Side-chain swaps in a minibinder for a DinB family protein

The target is a DinB family protein from Paenibacillaceae.

Target sequence: MSIHEELENRIRSSFTRLLELSEEEFAKKERPEKWSKKEILGHLCDSAANNHYRFVRAAISKEPIKIESYQQNEWVALHGYQTFYTGSELVALWQQANKQILCVLKTLTDEQYGNPLYLADGSSATLEWLVDDYLQHLMHHMNQIFPDTPLRDDDGVDRISWGLDDQTNRSSSGG

Starting binder sequence: MDEILDYLEFSPETKRKLKEFLRQNPEVFELILEEMKQGGKGVKIPASFSPKMRKVFRVMRRRLRRALRREQ

In silico complex, binder last:
């Protein structure tokens, strides 16, 4: 399974789960200094906006781009997700932002996924790695929203066909 | 090769199958070594890789990235 297919599956299942939360659940602040579920989802919207821009630039630039970090806490505070949005509005925003990302990722060739880029610390990475990093960040925060049913990493090892043993050796038992 | 497959935490059965595949397709293992040198941050997959070689490489890369995250 390619990285964009895995991301699509995670977005789809998370969207369904997010629709089940009430506004009270979204807005609850366990402590004033910690993000509510609504603010966590707002942060995921910020992540989608920043990474959409990164993915497009990395795909179309003739030269490796440089990825800059952004001030995540200040972005959430400036947007006022806790105060100015309902959870439902953020679910819709998040879904559409990720629809845009998925459409970009579906058009990329295998060559473009190999495009190099530079991270804030000066090290290099590929566009494919950056998409994986986006997916891991999305899963991390989704697990903060739903701590009782965490998402598990799926490496696809069980879906590798190893050869003729898979094809023939068990037909003798079933007949 | 055993040391790297142990680091990636494959089951003994999967490890046996992987060793056989990587012996027949050494360029996949060489690309995993290059991915490790890059800190798990990606390498270009050669256009010559078959669909199965790509799939095996992606599974191993996923495990490598998981292992590297654990150490941080």
């Amino acid at each position: 399974m390619s990285i964009h297919e895995e991301l699509e599956n995670r977005i789809r299942s998370s969207f369904t789960r997010l629709l089940e939360l009430s506004e009270e659940e979204f807005a609850k602040k366990e402590r004033p200094e910690k993000w509510s579920k609504k603010e966590i989802l707002g942060h995921l919207c910020d992540s989608a906006a920043n990474n959409h821009y990164r993915f497009v630039r990395a795909a179309i630039s003739k030269e490796p781009i440089k990825i800059e970090s952004y001030q995540q806490n200040e972005w959430v505070a400036l947007h006022g997700y806790q105060t100015f949005y309902t959870g439902s509005e953020l679910v819709a925003l998040w879904q559409q932002a990720n629809k845009q990302i998925l459409c970009v990722l579906k058009t990329l060739t295998d060559e473009q996924y190999g495009n190099p880029l530079y991270l804030a610390d000066g090290s290099s990475a590929t566009l494919e790695w950056l998409v994986d990093d986006y997916l891991q960040h999305l899963m991390h925060h989704m697990n903060q929203i739903f701590p009782d049913t965490p998402l598990r990493d799926d490496d696809g090892v069980d879906r590798i066909s190893w050869g003729l043993d898979d094809q023939t050796n068990r037909s003798s038992s079933g007949g | 090769m055993d040391e790297i497959l142990d680091y990636l935490e494959f089951s003994p059965e999967t490890k046996r199958k992987l060793k056989e595949f990587l012996r027949q397709n050494p360029e996949v293992f060489e690309l995993i070594l290059e991915e490790m040198k890059q800190g798990g941050k990606g390498v270009k997959i050669p256009a010559s890789f078959s669909p199965k070689m790509r799939k095996v490489f992606r599974v191993m890369r996923r495990r490598l990235r998981r292992a590297l995250r654990r150490e941080q």

All structures and binding effects described here, however believable, come from computation and have not been measured.

The first candidate makes the binder swaps G42→L/K52→Q and is a far poorer predicted binder than the starting design. G42 lies in a loop that brushes the target's T126 and W129, while K52, in helix 4, hydrogen-bonds to the backbone of target S161. Leucine may crowd the loop, or glutamine may miss that bond, but the model finds no reliable placement for the variant. The starting design remains the current lead.

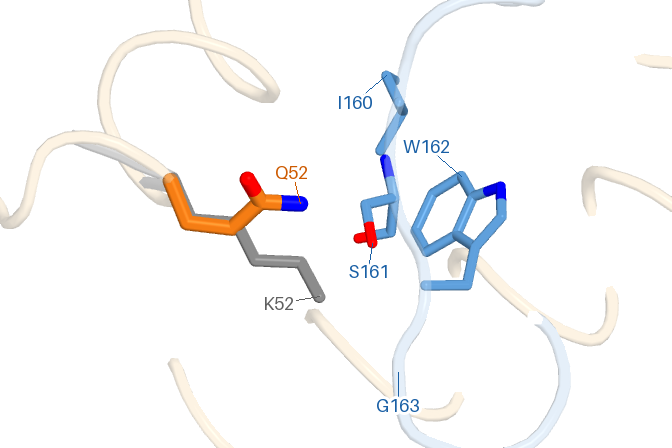
K52→Q near target I160, S161 and W162, with the variant laid onto the earlier pose, the old side chain gray, the new one orange and target residues blue. Throughout, dashed lines are the polar contacts of just the one model drawn; a bond that most other predictions lack is treated as absent in the text.

With L18→Y/R61→K, the modelled interface deteriorates sharply. In the lead, L18 of helix 2 rests against the target's W162, and R61 of helix 4 forms a salt bridge with target E128. Tyrosine is bulkier than leucine and lysine shorter than arginine, but without a trustworthy pose neither can be blamed.

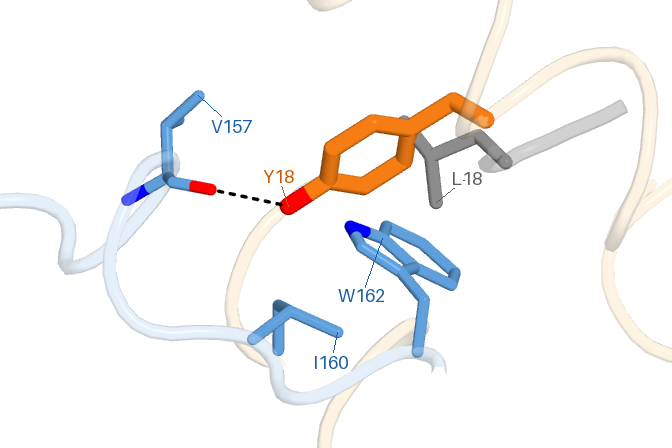
L18→Y beside target V157, I160 and W162.

The pair K41→E/R65→G is predicted to be very harmful. The loop residue K41 lies across the target's L119, A125 and W129, and R65 in helix 4 bridges target E128 and D132. No dependable complex emerges, perhaps because the swaps remove positive charge facing an acidic surface, and glycine also tends to weaken helices.

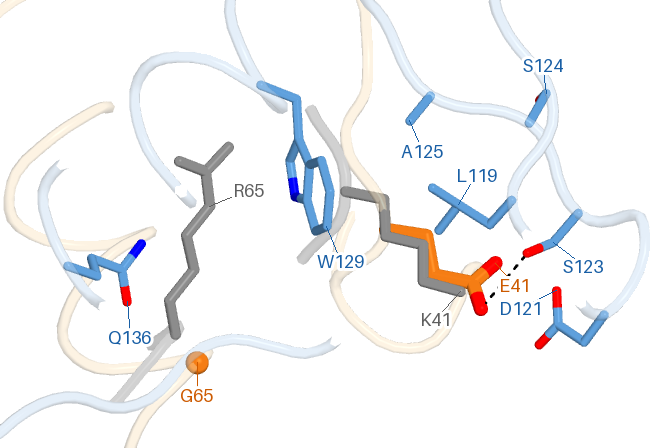
K41→E/R65→G with target L119, S123, A125 and W129.

Swapping K17→E/R65→M gives a much poorer predicted binder. In helix 2, E17 still touches the target's W162. M65 lies against target W129, D132 and D133 but, being neutral, cannot form arginine's salt bridges. Those made by binder K44, R54 and R69 also vanish, suggesting a broad loss of charge pairing.

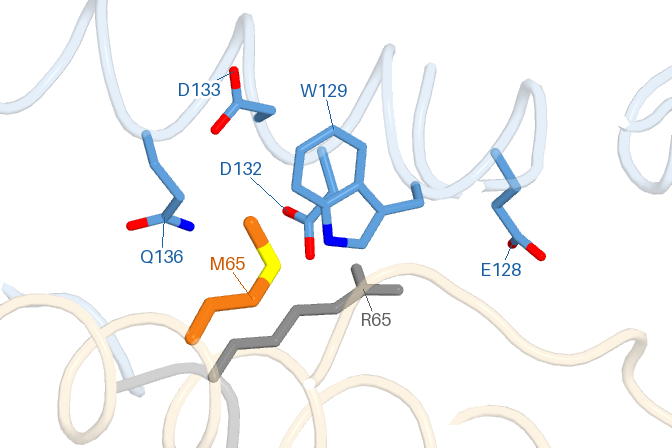
R65→M among target E128, W129, D132 and D133.

The candidate R58→K/R69→Y is also a far poorer predicted binder. Both positions are in helix 4, where R58 only grazes the target's D110 and R69 meets target Q136 and pairs with D153. Tyrosine cannot supply that charge, although the variant's placement is too uncertain to confirm a cause.

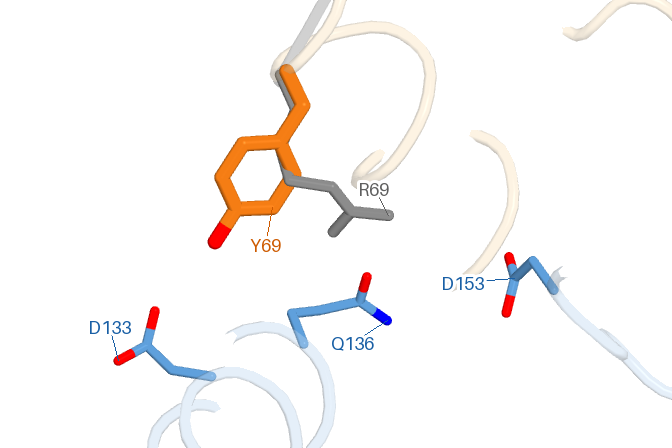
R69→Y near target D133, Q136 and D153.

With K44→R/K55→Q, the modelled interface improves. In the binder's loop, K44 had a salt bridge with target E111, whereas R44 hydrogen-bonds to the backbone of E111 and G114. Arginine's branched tip is well suited to reaching several carbonyl oxygens. In helix 4, Q55 keeps lysine's bond to the backbone of target R159 and its contact with I160, though binder V56 loses touch with I160. Either swap may be responsible, and both pass into the new current lead.

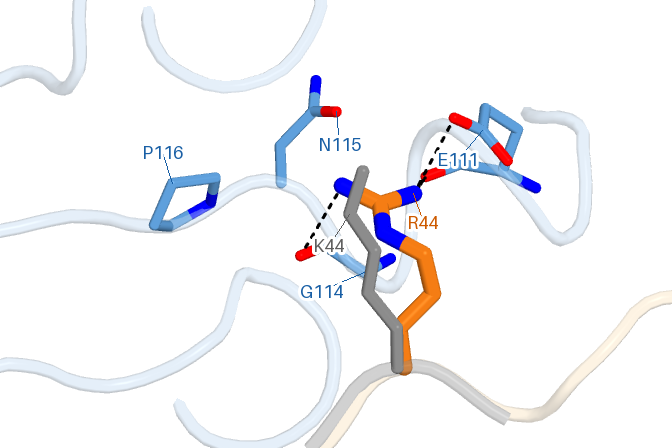
K44→R beside target E111, G114, N115 and P116.

Applied to this lead, R62→E/R65→Q is predicted to do great harm. R62, in helix 4, pairs with the target's E6, D132 and D153, and R65 with E128 and D132. Reversing one charge and removing the other probably makes the helix a bad match for this acidic patch, and no credible pose is found.

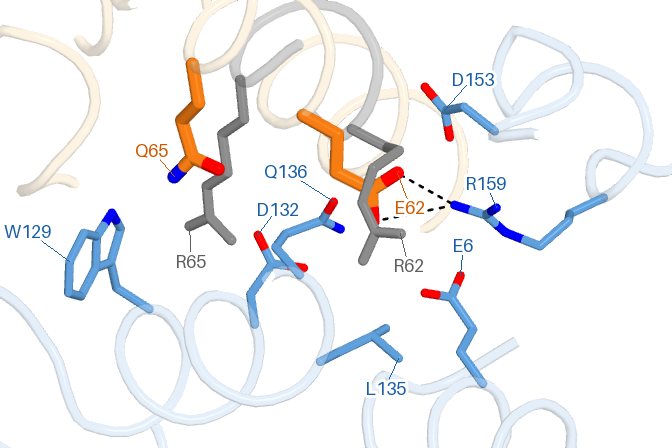
R62→E/R65→Q facing target E6, W129, D132 and D153.

The modelled interface deteriorates greatly with E20→W/R63→E. W20 gives helix 2 a new contact with the target's W162, but E63 in helix 4 loses arginine's salt bridge to target D155, which presumably repels it. Binder K41 also gives up its backbone hydrogen bond with target T126. The added aromatic contact does not offset these changes.

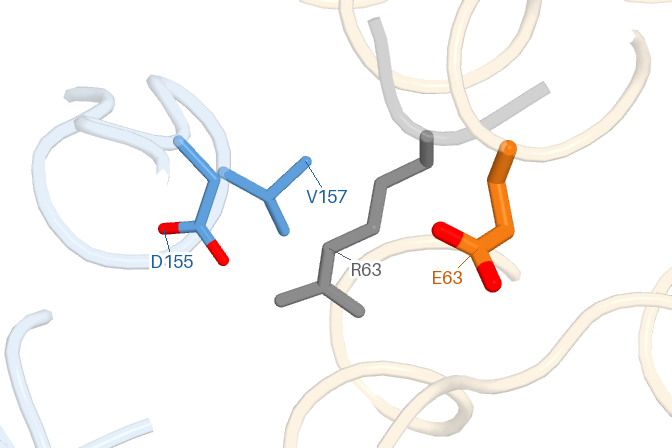
R63→E near target D155 and V157.

Next, Q55→V/R66→Y makes a much poorer predicted binder. Valine's side chain cannot hydrogen-bond to the backbone of target R159, and tyrosine, farther along helix 4, loses the salt bridges to target D153 and D155. Both new residues make only glancing contact and the binder shifts, so the old polar links may help hold it in position.

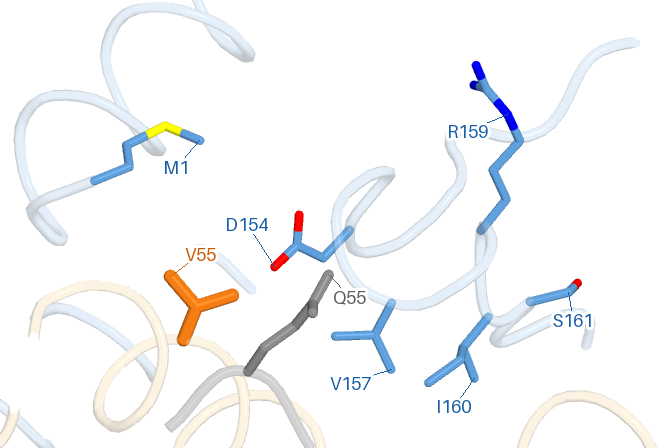
Q55→V with target M1, R159, I160 and S161.

The combination R44→G/K52→I is predicted to be highly harmful. Glycine has no side chain to reach the backbone of target E111 and G114, and isoleucine cannot make lysine's hydrogen bond to target S161. Binder K41 finds a salt bridge with target D121 but leaves A125 and T126, suggesting that the loop has moved.

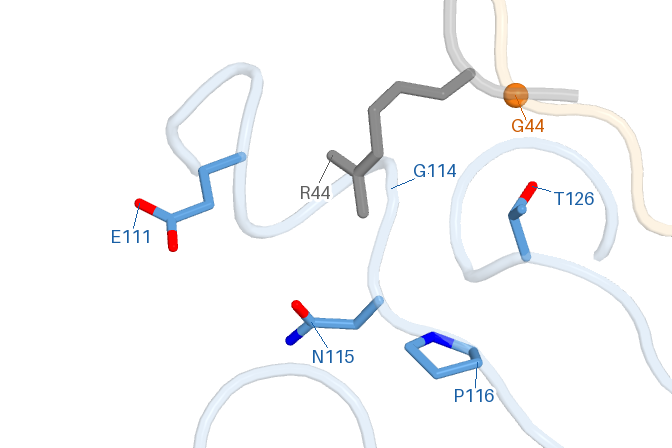
R44→G near target E111, G114 and T126.

The candidate K52→M/R58→H is a poorer predicted binder. M52 trades the hydrogen bond to target S161 for contact with I160, S161 and W162, while H58 loses arginine's faint touch on target M1 and S2. Binder R62 also loses its salt bridge to target D132, which may matter more than either local change.

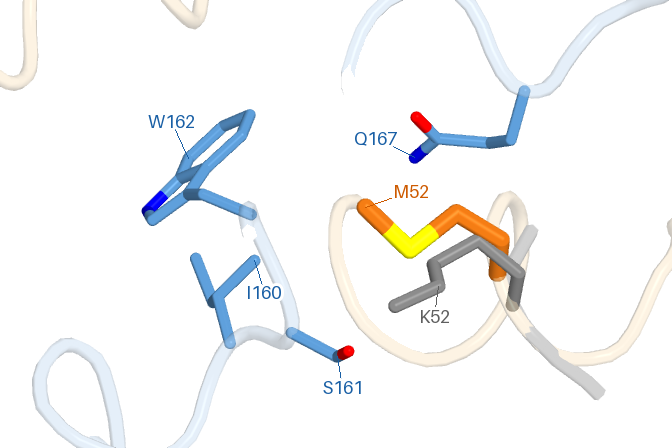
K52→M beside target I160, S161 and W162.

Under K41→F/G42→K, the modelled interface deteriorates severely. F41 hardly meets the target, and K42 takes over its place on target L119, A125 and W129. The loop appears to slip by a residue, and binder R44 loses its hydrogen bonds to target E111 and G114. Filling the same patch from the neighboring position does not seem to be enough.

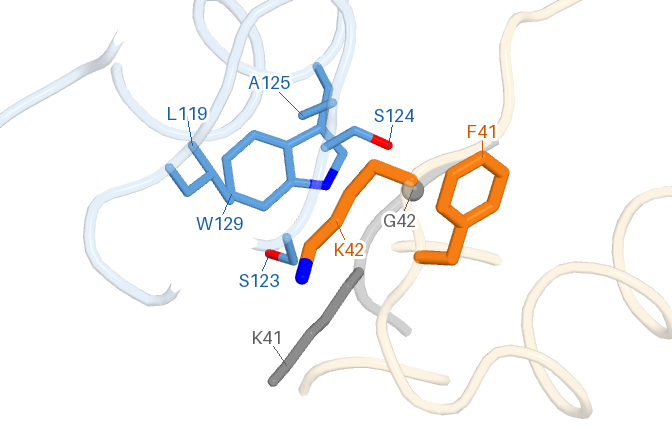
K41→F/G42→K at target L119, S124, A125 and W129, with the old binder laid onto the new pose.

With F21→V/R65→Y, the design is a far poorer predicted binder. V21 in helix 2 sits more closely against target W162 than phenylalanine did. Y65 keeps contact with target W129 but forfeits the salt bridges to E128 and D132, and binder R62 parts from target D153. Position 65 seems to need charge as well as bulk, though it is never changed alone.

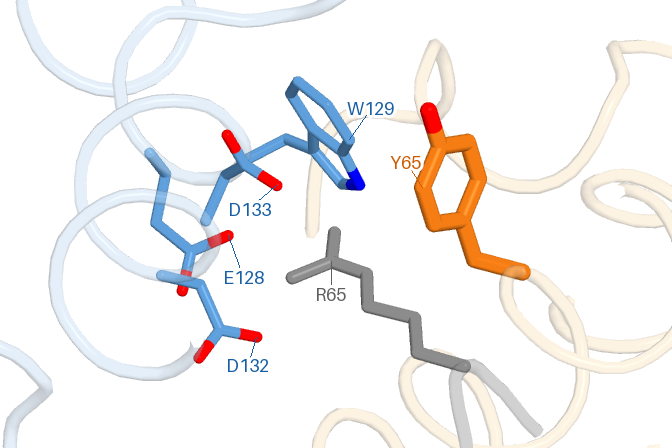
R65→Y among target E128, W129, D132 and D133.

The swaps R44→G/R69→K are predicted to be very harmful. Glycine again removes the bonds to the backbone of target E111 and G114, and K69 falls away from target Q136. Binder K41 leaves target A125 and T126, just as in the earlier glycine candidate, which suggests that the side chain at 44 helps position the whole loop.

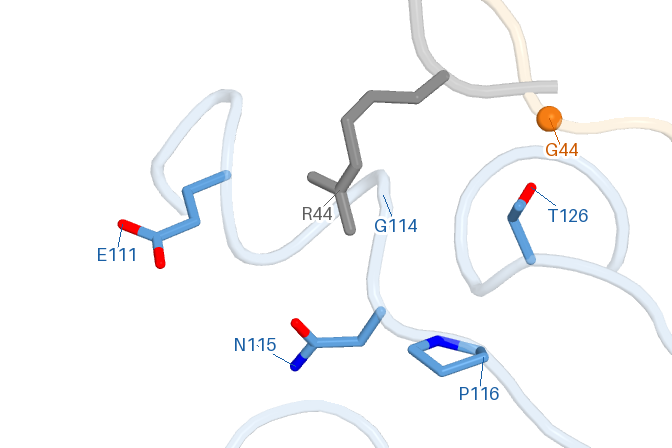
R44→G beside target E111, G114, P116 and T126.

The pair F21→L/K52→M is predicted to be harmless, with no clear gain. L21 settles against the target's W162. M52 loses the hydrogen bond to target S161, but binder Q55 now bonds to that backbone instead. K52 therefore looks replaceable in this setting, and the current lead is kept.

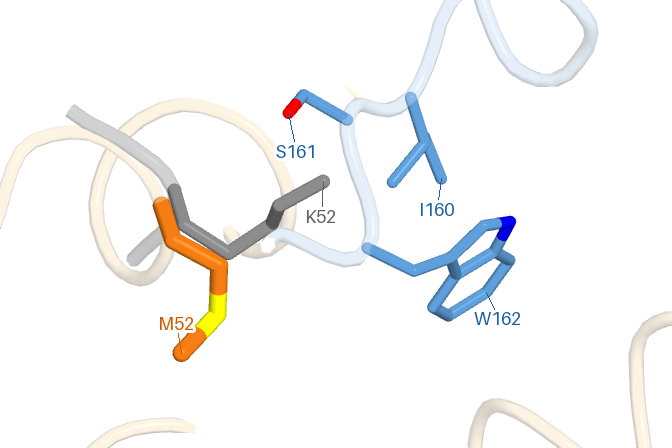
K52→M near target I160, S161 and W162.

With K41→T/R66→K, the modelled interface deteriorates. T41 touches target L119 and bonds to the backbone of S124, but seems too short to cover A125 and W129. K66 stays paired with target D155 and exchanges D153 for D154. Binder R44 also loses its bond to target E111, and R54 its salt bridge to D110.

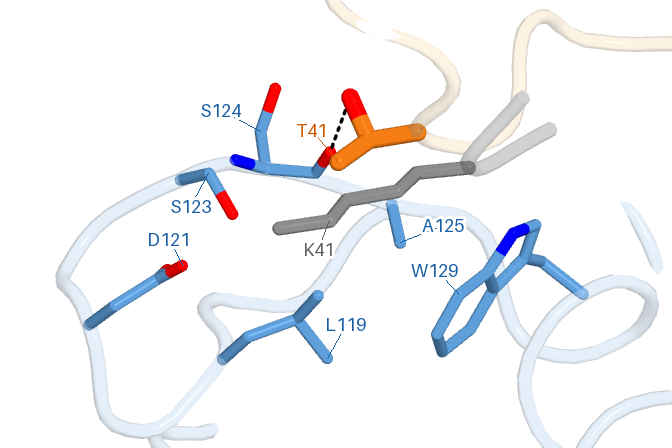
K41→T with target L119, S124, A125 and W129.

The candidate K41→L/R62→K is a better predicted binder. L41 gives up the hydrogen bond to target S123 but still covers L119, A125 and W129 and keeps the backbone bond with T126. This suggests that lysine serves here mainly through its hydrocarbon stem, which leucine can replace without burying a charge. K62 retains the salt bridge to target E6 while losing those to D132 and D153, so the contacts offer no clear reason for a gain there. The two effects cannot be separated, and both swaps are kept.

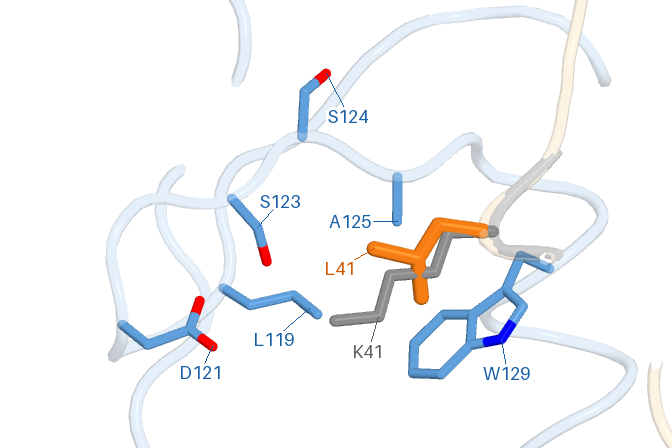
K41→L against target L119, A125 and W129.

This design, carrying K41→L/K44→R/K55→Q/R62→K, is the best overall. It is a far better predicted binder than the start, and its interface is modelled with confidence.

Final binder sequence: MDEILDYLEFSPETKRKLKEFLRQNPEVFELILEEMKQGGLGVRIPASFSPKMRQVFRVMRKRLRRALRREQ

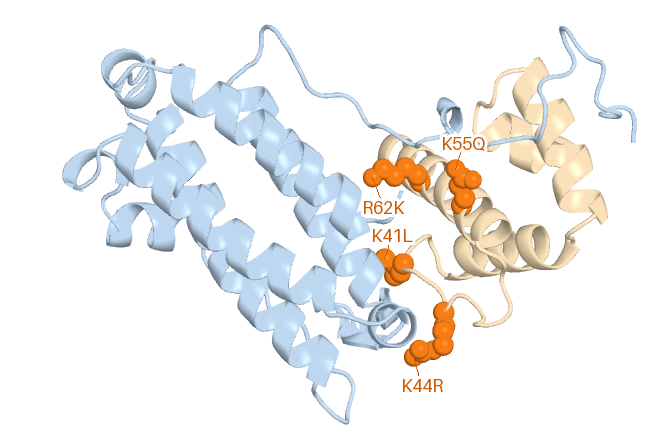
The final complex, with the target pale blue, the binder pale orange and the side chains that differ from the start as orange spheres.

The predictions favor a positively charged helix 4, with binder R54, R61, K62, R63, R65, R66 and R69 facing the target's E6, D110, E128, D132, D153 and D155. In the loop, they favor leucine at 41 over target L119, A125 and W129, glycine beside it at 42, and arginine at 44 to reach the backbone of E111 and G114. They also favor a hydrogen-bond donor at binder position 55 for the target's R159 backbone, while nonpolar F10, L18, F21 and V59 cover the target stretch around V157, I160 and W162.

Since every swap comes with a partner, these preferences are inferences. The predictions argue against acidic or uncharged replacements for the arginines at 62, 63, 65, 66 and 69, against glycine at 44, and against an acidic, aromatic or short polar side chain at 41.